The target is a murein L,D-transpeptidase catalytic domain family protein from Gammaproteobacteria.

Target sequence: MILKKITSLLLLASGLFVMTVHASPLNKDVNLQTELQQFSGQAPGLNPKVLKLGLEAYNKARKEGLDKQQILTIVDYTKPSTEKRLWVFDLNNRSVLFNEYVAHGKNSGGNYATSFSDRSGSLESSLGVFLTESVYQGKHGTSLKLKGLEKGFNDKAEVRDIVIHRANYATAQFAHKHGRLGRSWGCFAVSPAVADSLIHSIKNRTLLFAYYPDKAWLSQSHFLS

Starting minibinder sequence: MKYDGVITDEDEAVFNFLDRKGEDLFDEKIQKKALKEVKKIMKEKGLKTYKDFMHWLMKEYYP

This is the structural model for those sequences.
């Protein structure tokens, strides 16, 4: 009789329905497993371990009252600049809003970013959890201010003027011609075609999670415990 | 096409300069004109390397 397999499947479906009916978006234990399953399918280019760490960092920041909107941006620096390595997740609607190229700082590396710094004048990207702030018009046009939340890893972001901005060297066309993106001085540079819509979607206190498997950061980050 | 590291500091200075000006990064005549302008600025500002130019561009230049 085939009834035993159907019963097991129904129990899984019932568990999922209970989670969606009873869970506030703030129930960490229930929402994390559900979010991992839903977003893994929608972001096949993102390593599930990186996604899990980003969601854990978000949940901790949310519990501490740091963010104002359920939007998470993940940048995975383990990927080359020639691949789309920035994702924006709408955690409330459970959808991926963007998957884009992003340039790294000149002194972080060539096609791969492998060196990171919080130091002014380093010309390197930095790692960890950032909080988005206001939009402004700067030397690159529409730009998004960032506050770094991790002492010694990105907390100098504001004094370094680390922002999200557009750049003509952060495009698929540039990568195709040159075998990598151009490089910033530490900012997150995205293509002009998406910059305005991306910036306006993630502004005003949403989280950005910049990942690389740096041993010091992984062991010391308040958000990765 | 060469992979990773083909772009020199001179090339990158030109690309960053053109990006700030909002000009085409792919036109070779525009690139050559921009390189002449970059070198002129370097001489006028006492900038000794293309890395120094790119630092100046970050801090001082507003088109």
């Amino acid at each position: 009789m085939i009834l035993k397999k159907i019963t097991s499947l129904l129990l899984l479906a019932s568990g999922l329905f209970v989670m969606t009916v009873h869970a506030s978006p703030l129930n960490k234990d229930v929402n994390l497993q559900t979010e991992l399953q839903q977003f893994s399918g929608q972001a096949p280019g993102l390593n599930p371990k990186v996604l899990k760490l980003g969601l854990e960092a978000y949940n901790k920041a949310r519990k501490e009252g740091l963010d104002k909107q359920q939007i998470l941006t993940i940048v995975d620096y383990t990927k080359p600049s020639t691949e789309k390595r920035l994702w924006v997740f709408d955690l409330n609607n459970r959808s991926v809003l963007f998957n884009e190229y992003v340039a790294h700082g000149k002194n972080s590396g060539g096609n791969y970013a492998t060196s990171f710094s919080d130091r002014s004048g380093s010309l390197e990207s930095s790692l960890g959890v950032f909080l988005t702030e206001s939009v402004y018009q700067g030397k690159h046009g529409t730009s998004l201010k960032l506050k770094g939340l991790e002492k010694g890893f990105n907390d100098k972001a504001e004094v370094r003027d680390i922002v999200i901005h557009r750049a003509n060297y952060a495009t698929a066309q540039f990568a195709h011609k040159h075998g990598r993106l151009g490089r910033s001085w530490g900012c997150f540079a995205v293509s002009p075609a998406v910059a305005d819509s991306l910036i306006h979607s993630i502004k005003n206190r949403t989280l950005l999670f910049a990942y690389y498997p740096d041993k010091a950061w992984l062991s010391q980050s308040h958000f990765l415990s | 096409m060469k992979y990773d590291g083909v772009i020199t500091d001179e090339d990158e200075a030109v690309f960053n300069f053109l990006d700030r000006k909002g000009e085409d990064l792919f036109d070779e005549k525009i690139q050559k004109k921009a390189l002449k302008e970059v070198k002129k600025i370097m001489k006028e500002k006492g900038l000794k390397t293309y890395k120094d130019f790119m630092h100046w561009l970050m801090k001082e230049y507003y088109p």

All structures and binding effects described here are computed predictions, not experimental measurements.

Trial 1 applies K51E+M58E to the starting binder and is predicted to improve binding greatly. Both positions lie in helix 3. Lys51 rested against the target's Lys106, a like charge, whereas Glu51 hydrogen-bonds to target Asn107 and touches Leu123. Glu58 keeps methionine's contact with target Trp185 and adds a salt bridge to Lys139 and a hydrogen bond to His140. Acidic side chains plausibly suit these lysine-bearing patches, though neither change is tested alone. This design becomes the template, the running best on which further changes are made.

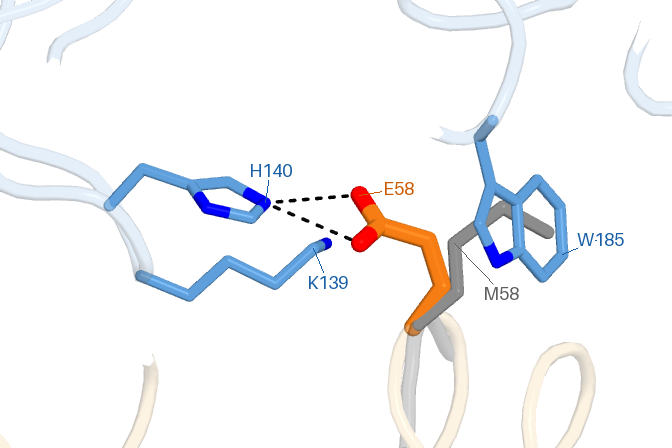
M58E beside target Lys139, His140 and Trp185, with the old side chain in gray, the new one in orange and target residues in blue. Throughout, dashed lines are the polar contacts of just the one model drawn; the description keeps to bonds found in a majority of the models.

Trial 2, E51K+E58L, is computed to be strongly unfavorable. The model cannot place this binder reliably, so its new contacts are unknown. A positive charge returns to the position near target Lys106, and leucine cannot reproduce glutamate's side-chain bonds to target Lys139 and His140. Either could contribute, and the template keeps both glutamates.

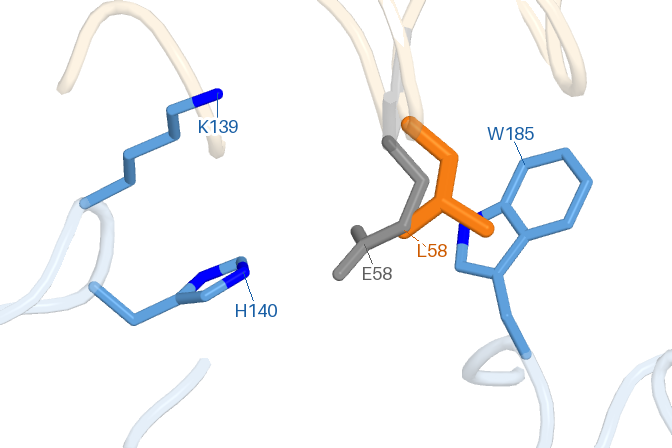
E58L with target Lys139, His140 and Trp185.

In trial 3, R20S in helix 1 is predicted to be neutral. Arginine lies against target Lys139 and hydrogen-bonds to its backbone, while the short serine only grazes Lys139 and His140. The binder's Tyr61 and Tyr62 gain contacts with that same pair, which may offset the loss. The template retains Arg20.

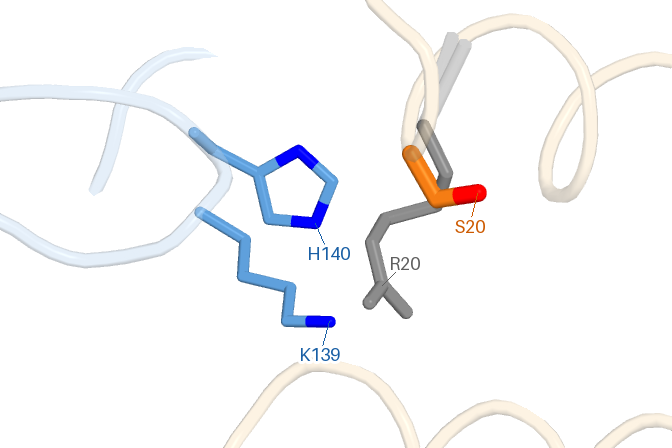
R20S near target Lys139 and His140.

Trial 4 introduces D19P, which is predicted to impair binding severely. Asp19, in helix 1, sits against target Ala167 and Tyr169 and hydrogen-bonds to both the backbone and side chain of Asn168. With proline, no dependable bound arrangement emerges. Proline cannot make those bonds and tends to disrupt helices, so the cost may involve both contacts and fold. The change is dropped.

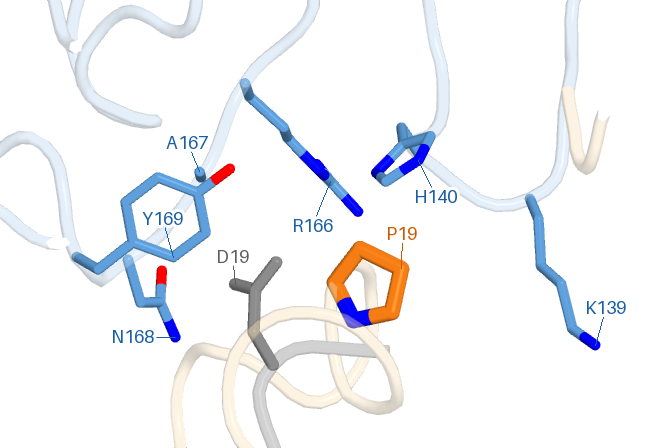
D19P among target residues including Arg166, Ala167, Asn168 and Tyr169.

Trial 5, V6E, is predicted to be beneficial. Position 6 lies in the loop before helix 1, and neither valine nor glutamate touches the target consistently, so contacts do not explain the result. A longer-range attraction to the target's basic residues is one possibility. Glu6 joins the template.

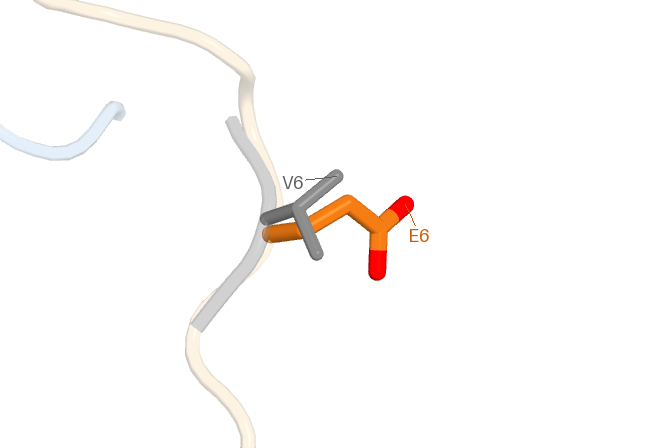
V6E, with no target residue near enough to be drawn.

For trial 6, the pair L25I+E58M is computed to be unfavorable. At loop position 25, isoleucine meets the same target residues as leucine: Asn168, Tyr169 and Phe174. Met58 still touches target Trp185 but gives up the bonds to Lys139 and His140. That loss is the more visible explanation, although an effect of isoleucine's different branching cannot be excluded. Neither change is kept.

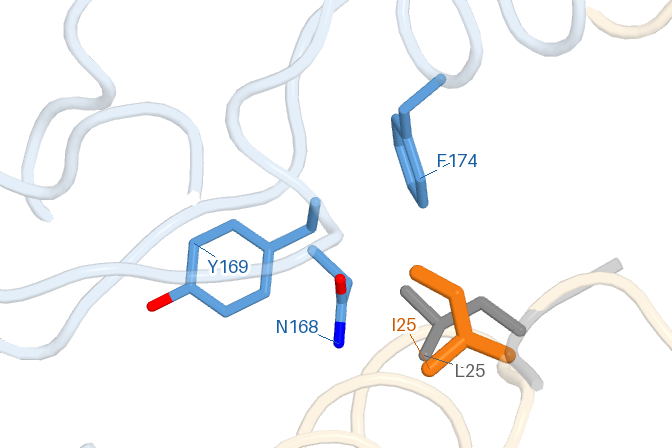
L25I against target Asn168, Tyr169 and Phe174.

Trial 7 combines D9M+E58I and is predicted to be highly deleterious. In the template, Asp9 of helix 1 forms a salt bridge with target Lys106, as Glu58 does with target Lys139. The variant has no trustworthy bound model. Hydrophobic replacements probably remove charge pairing from both helices at once, but their separate costs are unknown. The template stands.

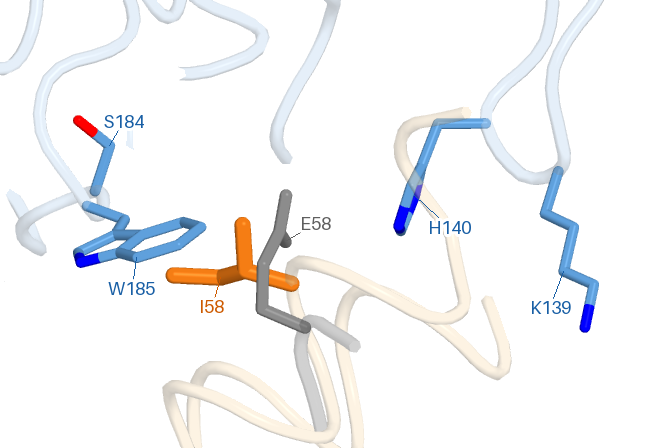
E58I with target Lys139, His140, Ser184 and Trp185.

Trial 8 makes H55Q+K59Y in helix 3, with no appreciable change in predicted binding. His55 contacts target Gly121 and Leu123, and Lys59 only brushes target Lys139. Both replacements settle against target Trp185 instead, while the binder's Glu12 loses its packing and hydrogen bond with target Arg183. Gains and losses may cancel, and the pair is not carried forward.

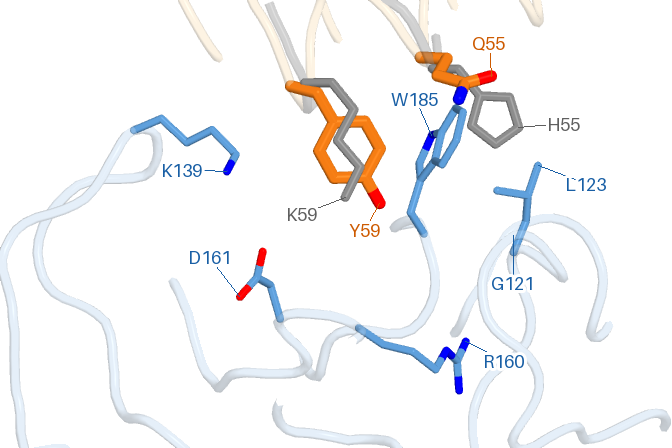
H55Q+K59Y with target residues including Gly121, Leu123, Lys139 and Trp185.

In trial 9, I7V+R20E is predicted to impair binding. Ile7, in the loop before helix 1, fits against target Phe174, His178 and Arg180, and the smaller valine no longer reaches Phe174. Glu20 gains a salt bridge to target Lys139 and a hydrogen bond to His140, but the binder's Glu58 loses its own bond to that histidine. Reduced packing, or two glutamates competing for the same partners, could outweigh the new salt bridge. The template is unchanged.

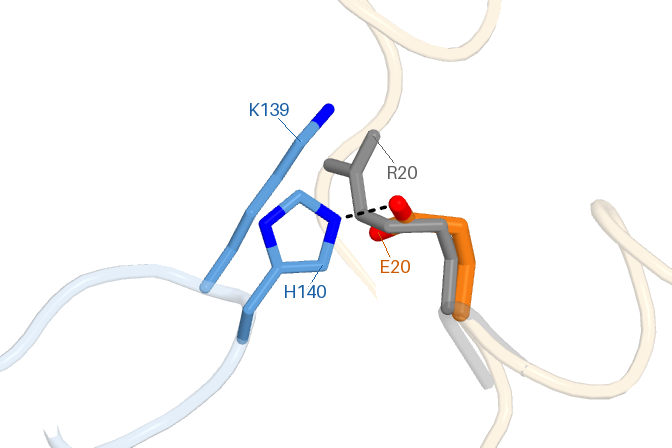
R20E next to target Lys139 and His140.

Trial 10, I7F+E58M, is computed to be very unfavorable. Phe7 has the same target neighbors as isoleucine, and Met58 again lacks the salt bridge to target Lys139 and the hydrogen bond to His140. E58M accompanies a smaller setback on this same template in trial 6, which suggests that an aromatic ring fits position 7 poorly, although the contacts do not show why. Both changes are set aside.

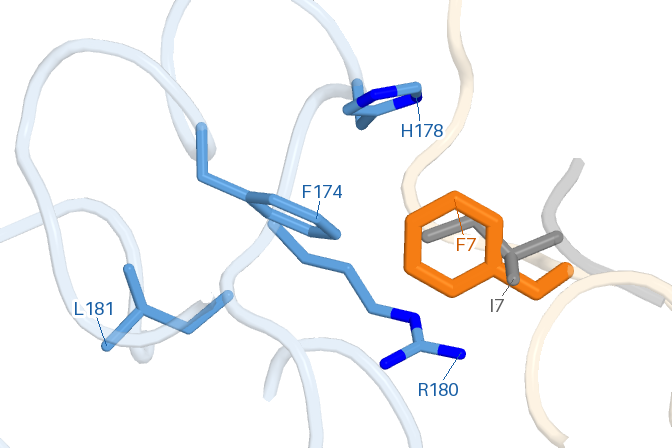
I7F with target Phe174, His178, Arg180 and Leu181.

Trial 11 tests I7Y+L57Y, which is predicted to impair binding greatly. Tyr7 still meets target Phe174, His178 and Arg180. In helix 3, Leu57 leans on target Trp185, whereas Tyr57 finds no lasting partner. The binder's Arg20 and Glu58 also lose hydrogen bonds to target Lys139 and His140, respectively. Extra bulk at either position may shift how the binder sits, and the template keeps Ile7 and Leu57.

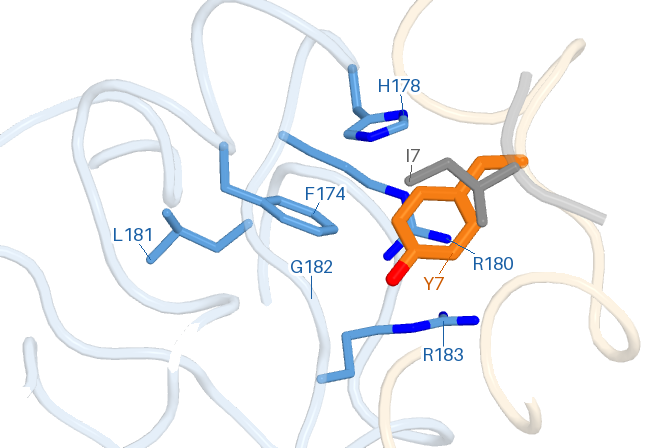
I7Y among target residues including Phe174, His178, Arg180 and Arg183.

In trial 12, L25M+E51D is computed to be favorable. Met25 covers the same target residues as leucine, Asn168, Tyr169 and Phe174, perhaps adapting more easily to them. Glu51 touches only target Leu123 in the current template, while Asp51 adds a salt bridge to target Lys106 and a hydrogen bond to Asn107. Elsewhere, the binder's Lys59 gains a salt bridge to target Asp161, and its Glu12 loses one to target Lys106. The shorter acid may position its charge better, but the credit cannot be divided. Both changes enter the template.

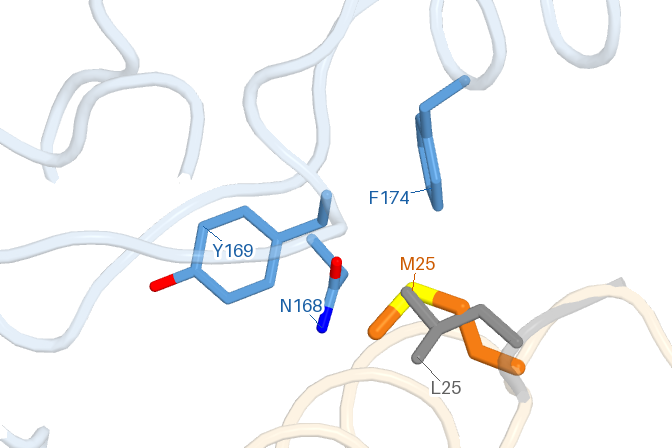
L25M against target Asn168, Tyr169 and Phe174.

Trial 13, I7E+D9W, is predicted to be strongly deleterious. The binder's placement becomes too uncertain for contacts to be read. Glutamate puts a charge where Ile7 offered a hydrophobic surface to target Phe174, and bulky tryptophan cannot replace Asp9's salt bridge to target Lys106. Either mismatch could be responsible, and neither change is adopted.

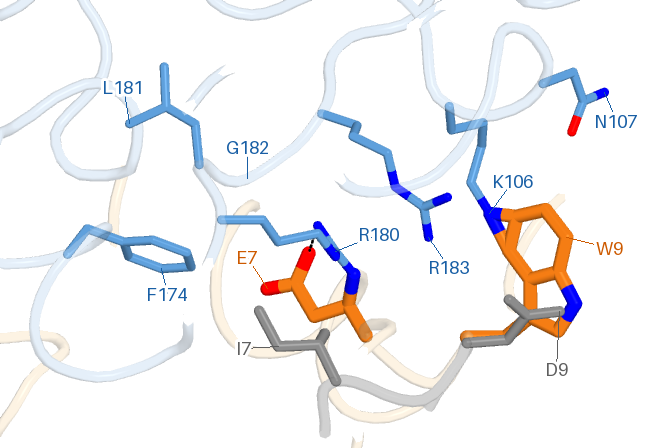
I7E+D9W with target residues including Lys106, Asn107, Phe174 and Arg180.

Trial 14 makes the single change D19L and is predicted to impair binding severely. Leucine preserves contact with target Ala167 and Tyr169 and also reaches His140. However, it forfeits the hydrogen bonds to target Asn168 and the salt bridge that Asp19 makes to target Arg166 in this template. Together with the proline result, this suggests that the site depends on aspartate's polar bonds and that filling the space is insufficient. Asp19 stays.

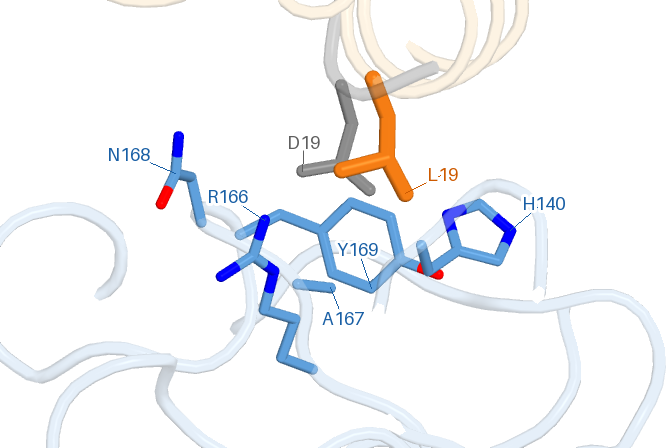
D19L with target His140, Arg166, Ala167, Asn168 and Tyr169.

In trial 15, F15V in helix 1 is predicted to be neutral. Phenylalanine lies against target Phe174 and His178, while valine touches Phe174 and Tyr169. A smaller hydrophobic side chain apparently serves about as well on this aromatic patch. The template retains Phe15.

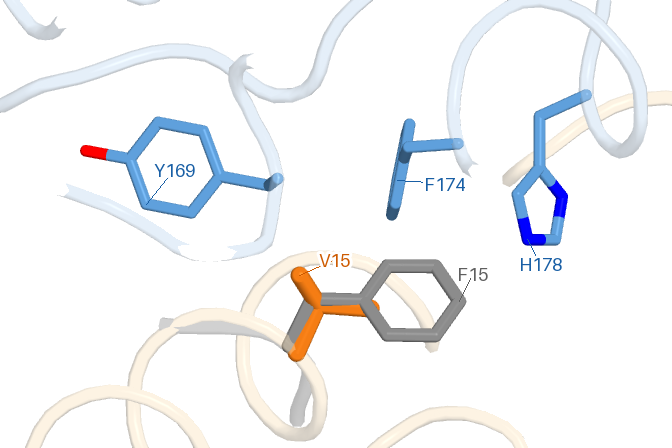
F15V beside target Tyr169, Phe174 and His178.

Trial 16, E6D+D51G, is computed to be unfavorable. Glu6 only skims target His178, and Asp6 has no persistent contact. Gly51 loses all of aspartate's interactions with target Lys106, Asn107 and Leu123, and the binder's His55 lets go of target Gly121. Glycine may also loosen helix 3, so position 51 is the likelier cause, though it is not isolated. Neither change is kept.

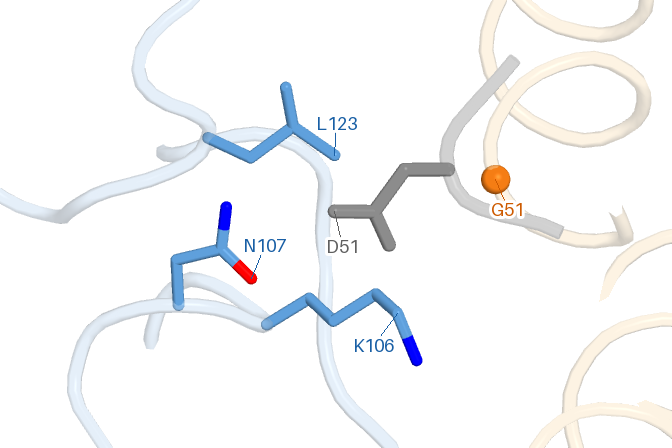
D51G with target Lys106, Asn107 and Leu123.

The best design overall is the template from trial 12. It differs from the start by V6E+L25M+K51D+M58E, a combination predicted to improve binding greatly.

Final sequence: MKYDGEITDEDEAVFNFLDRKGEDMFDEKIQKKALKEVKKIMKEKGLKTYDDFMHWLEKEYYP

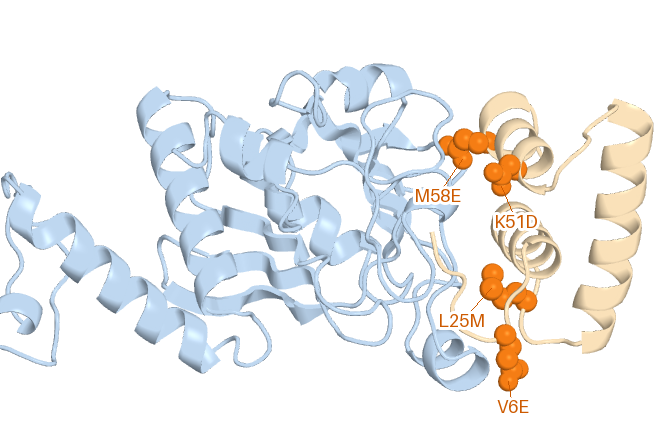
The whole final complex, with the target in pale blue, the binder in pale orange and the side chains of V6E+L25M+K51D+M58E as orange spheres.

The predictions favor a binder that presents well-placed acids to this target's basic and polar residues. In helix 1, Asp9 pairs with target Lys106, Glu12 with target Arg180 and Arg183, and Asp19 with target Arg166 and Asn168. The evidence is clearest for Asp19, which is replaced on its own. In helix 3, the favored acids are Asp51, facing target Lys106 and Asn107, and Glu58, facing target Lys139, His140 and Trp185, although its salt bridge is absent from the final model. The binder's Glu6 is favored even without a firm contact.

The predictions also favor hydrophobic side chains around target Tyr169, Phe174 and His178, supplied by the binder's Ile7, Phe15, Met25 and the untested Phe26. There is room for valine at binder position 15, serine at 20, and glutamine and tyrosine together at 55 and 59. The changes to avoid are proline or leucine at 19 and, on the less direct evidence of paired changes, hydrophobic residues at 9 or 58, lysine or glycine at 51, tyrosine at 57, and a smaller, aromatic or acidic replacement for Ile7.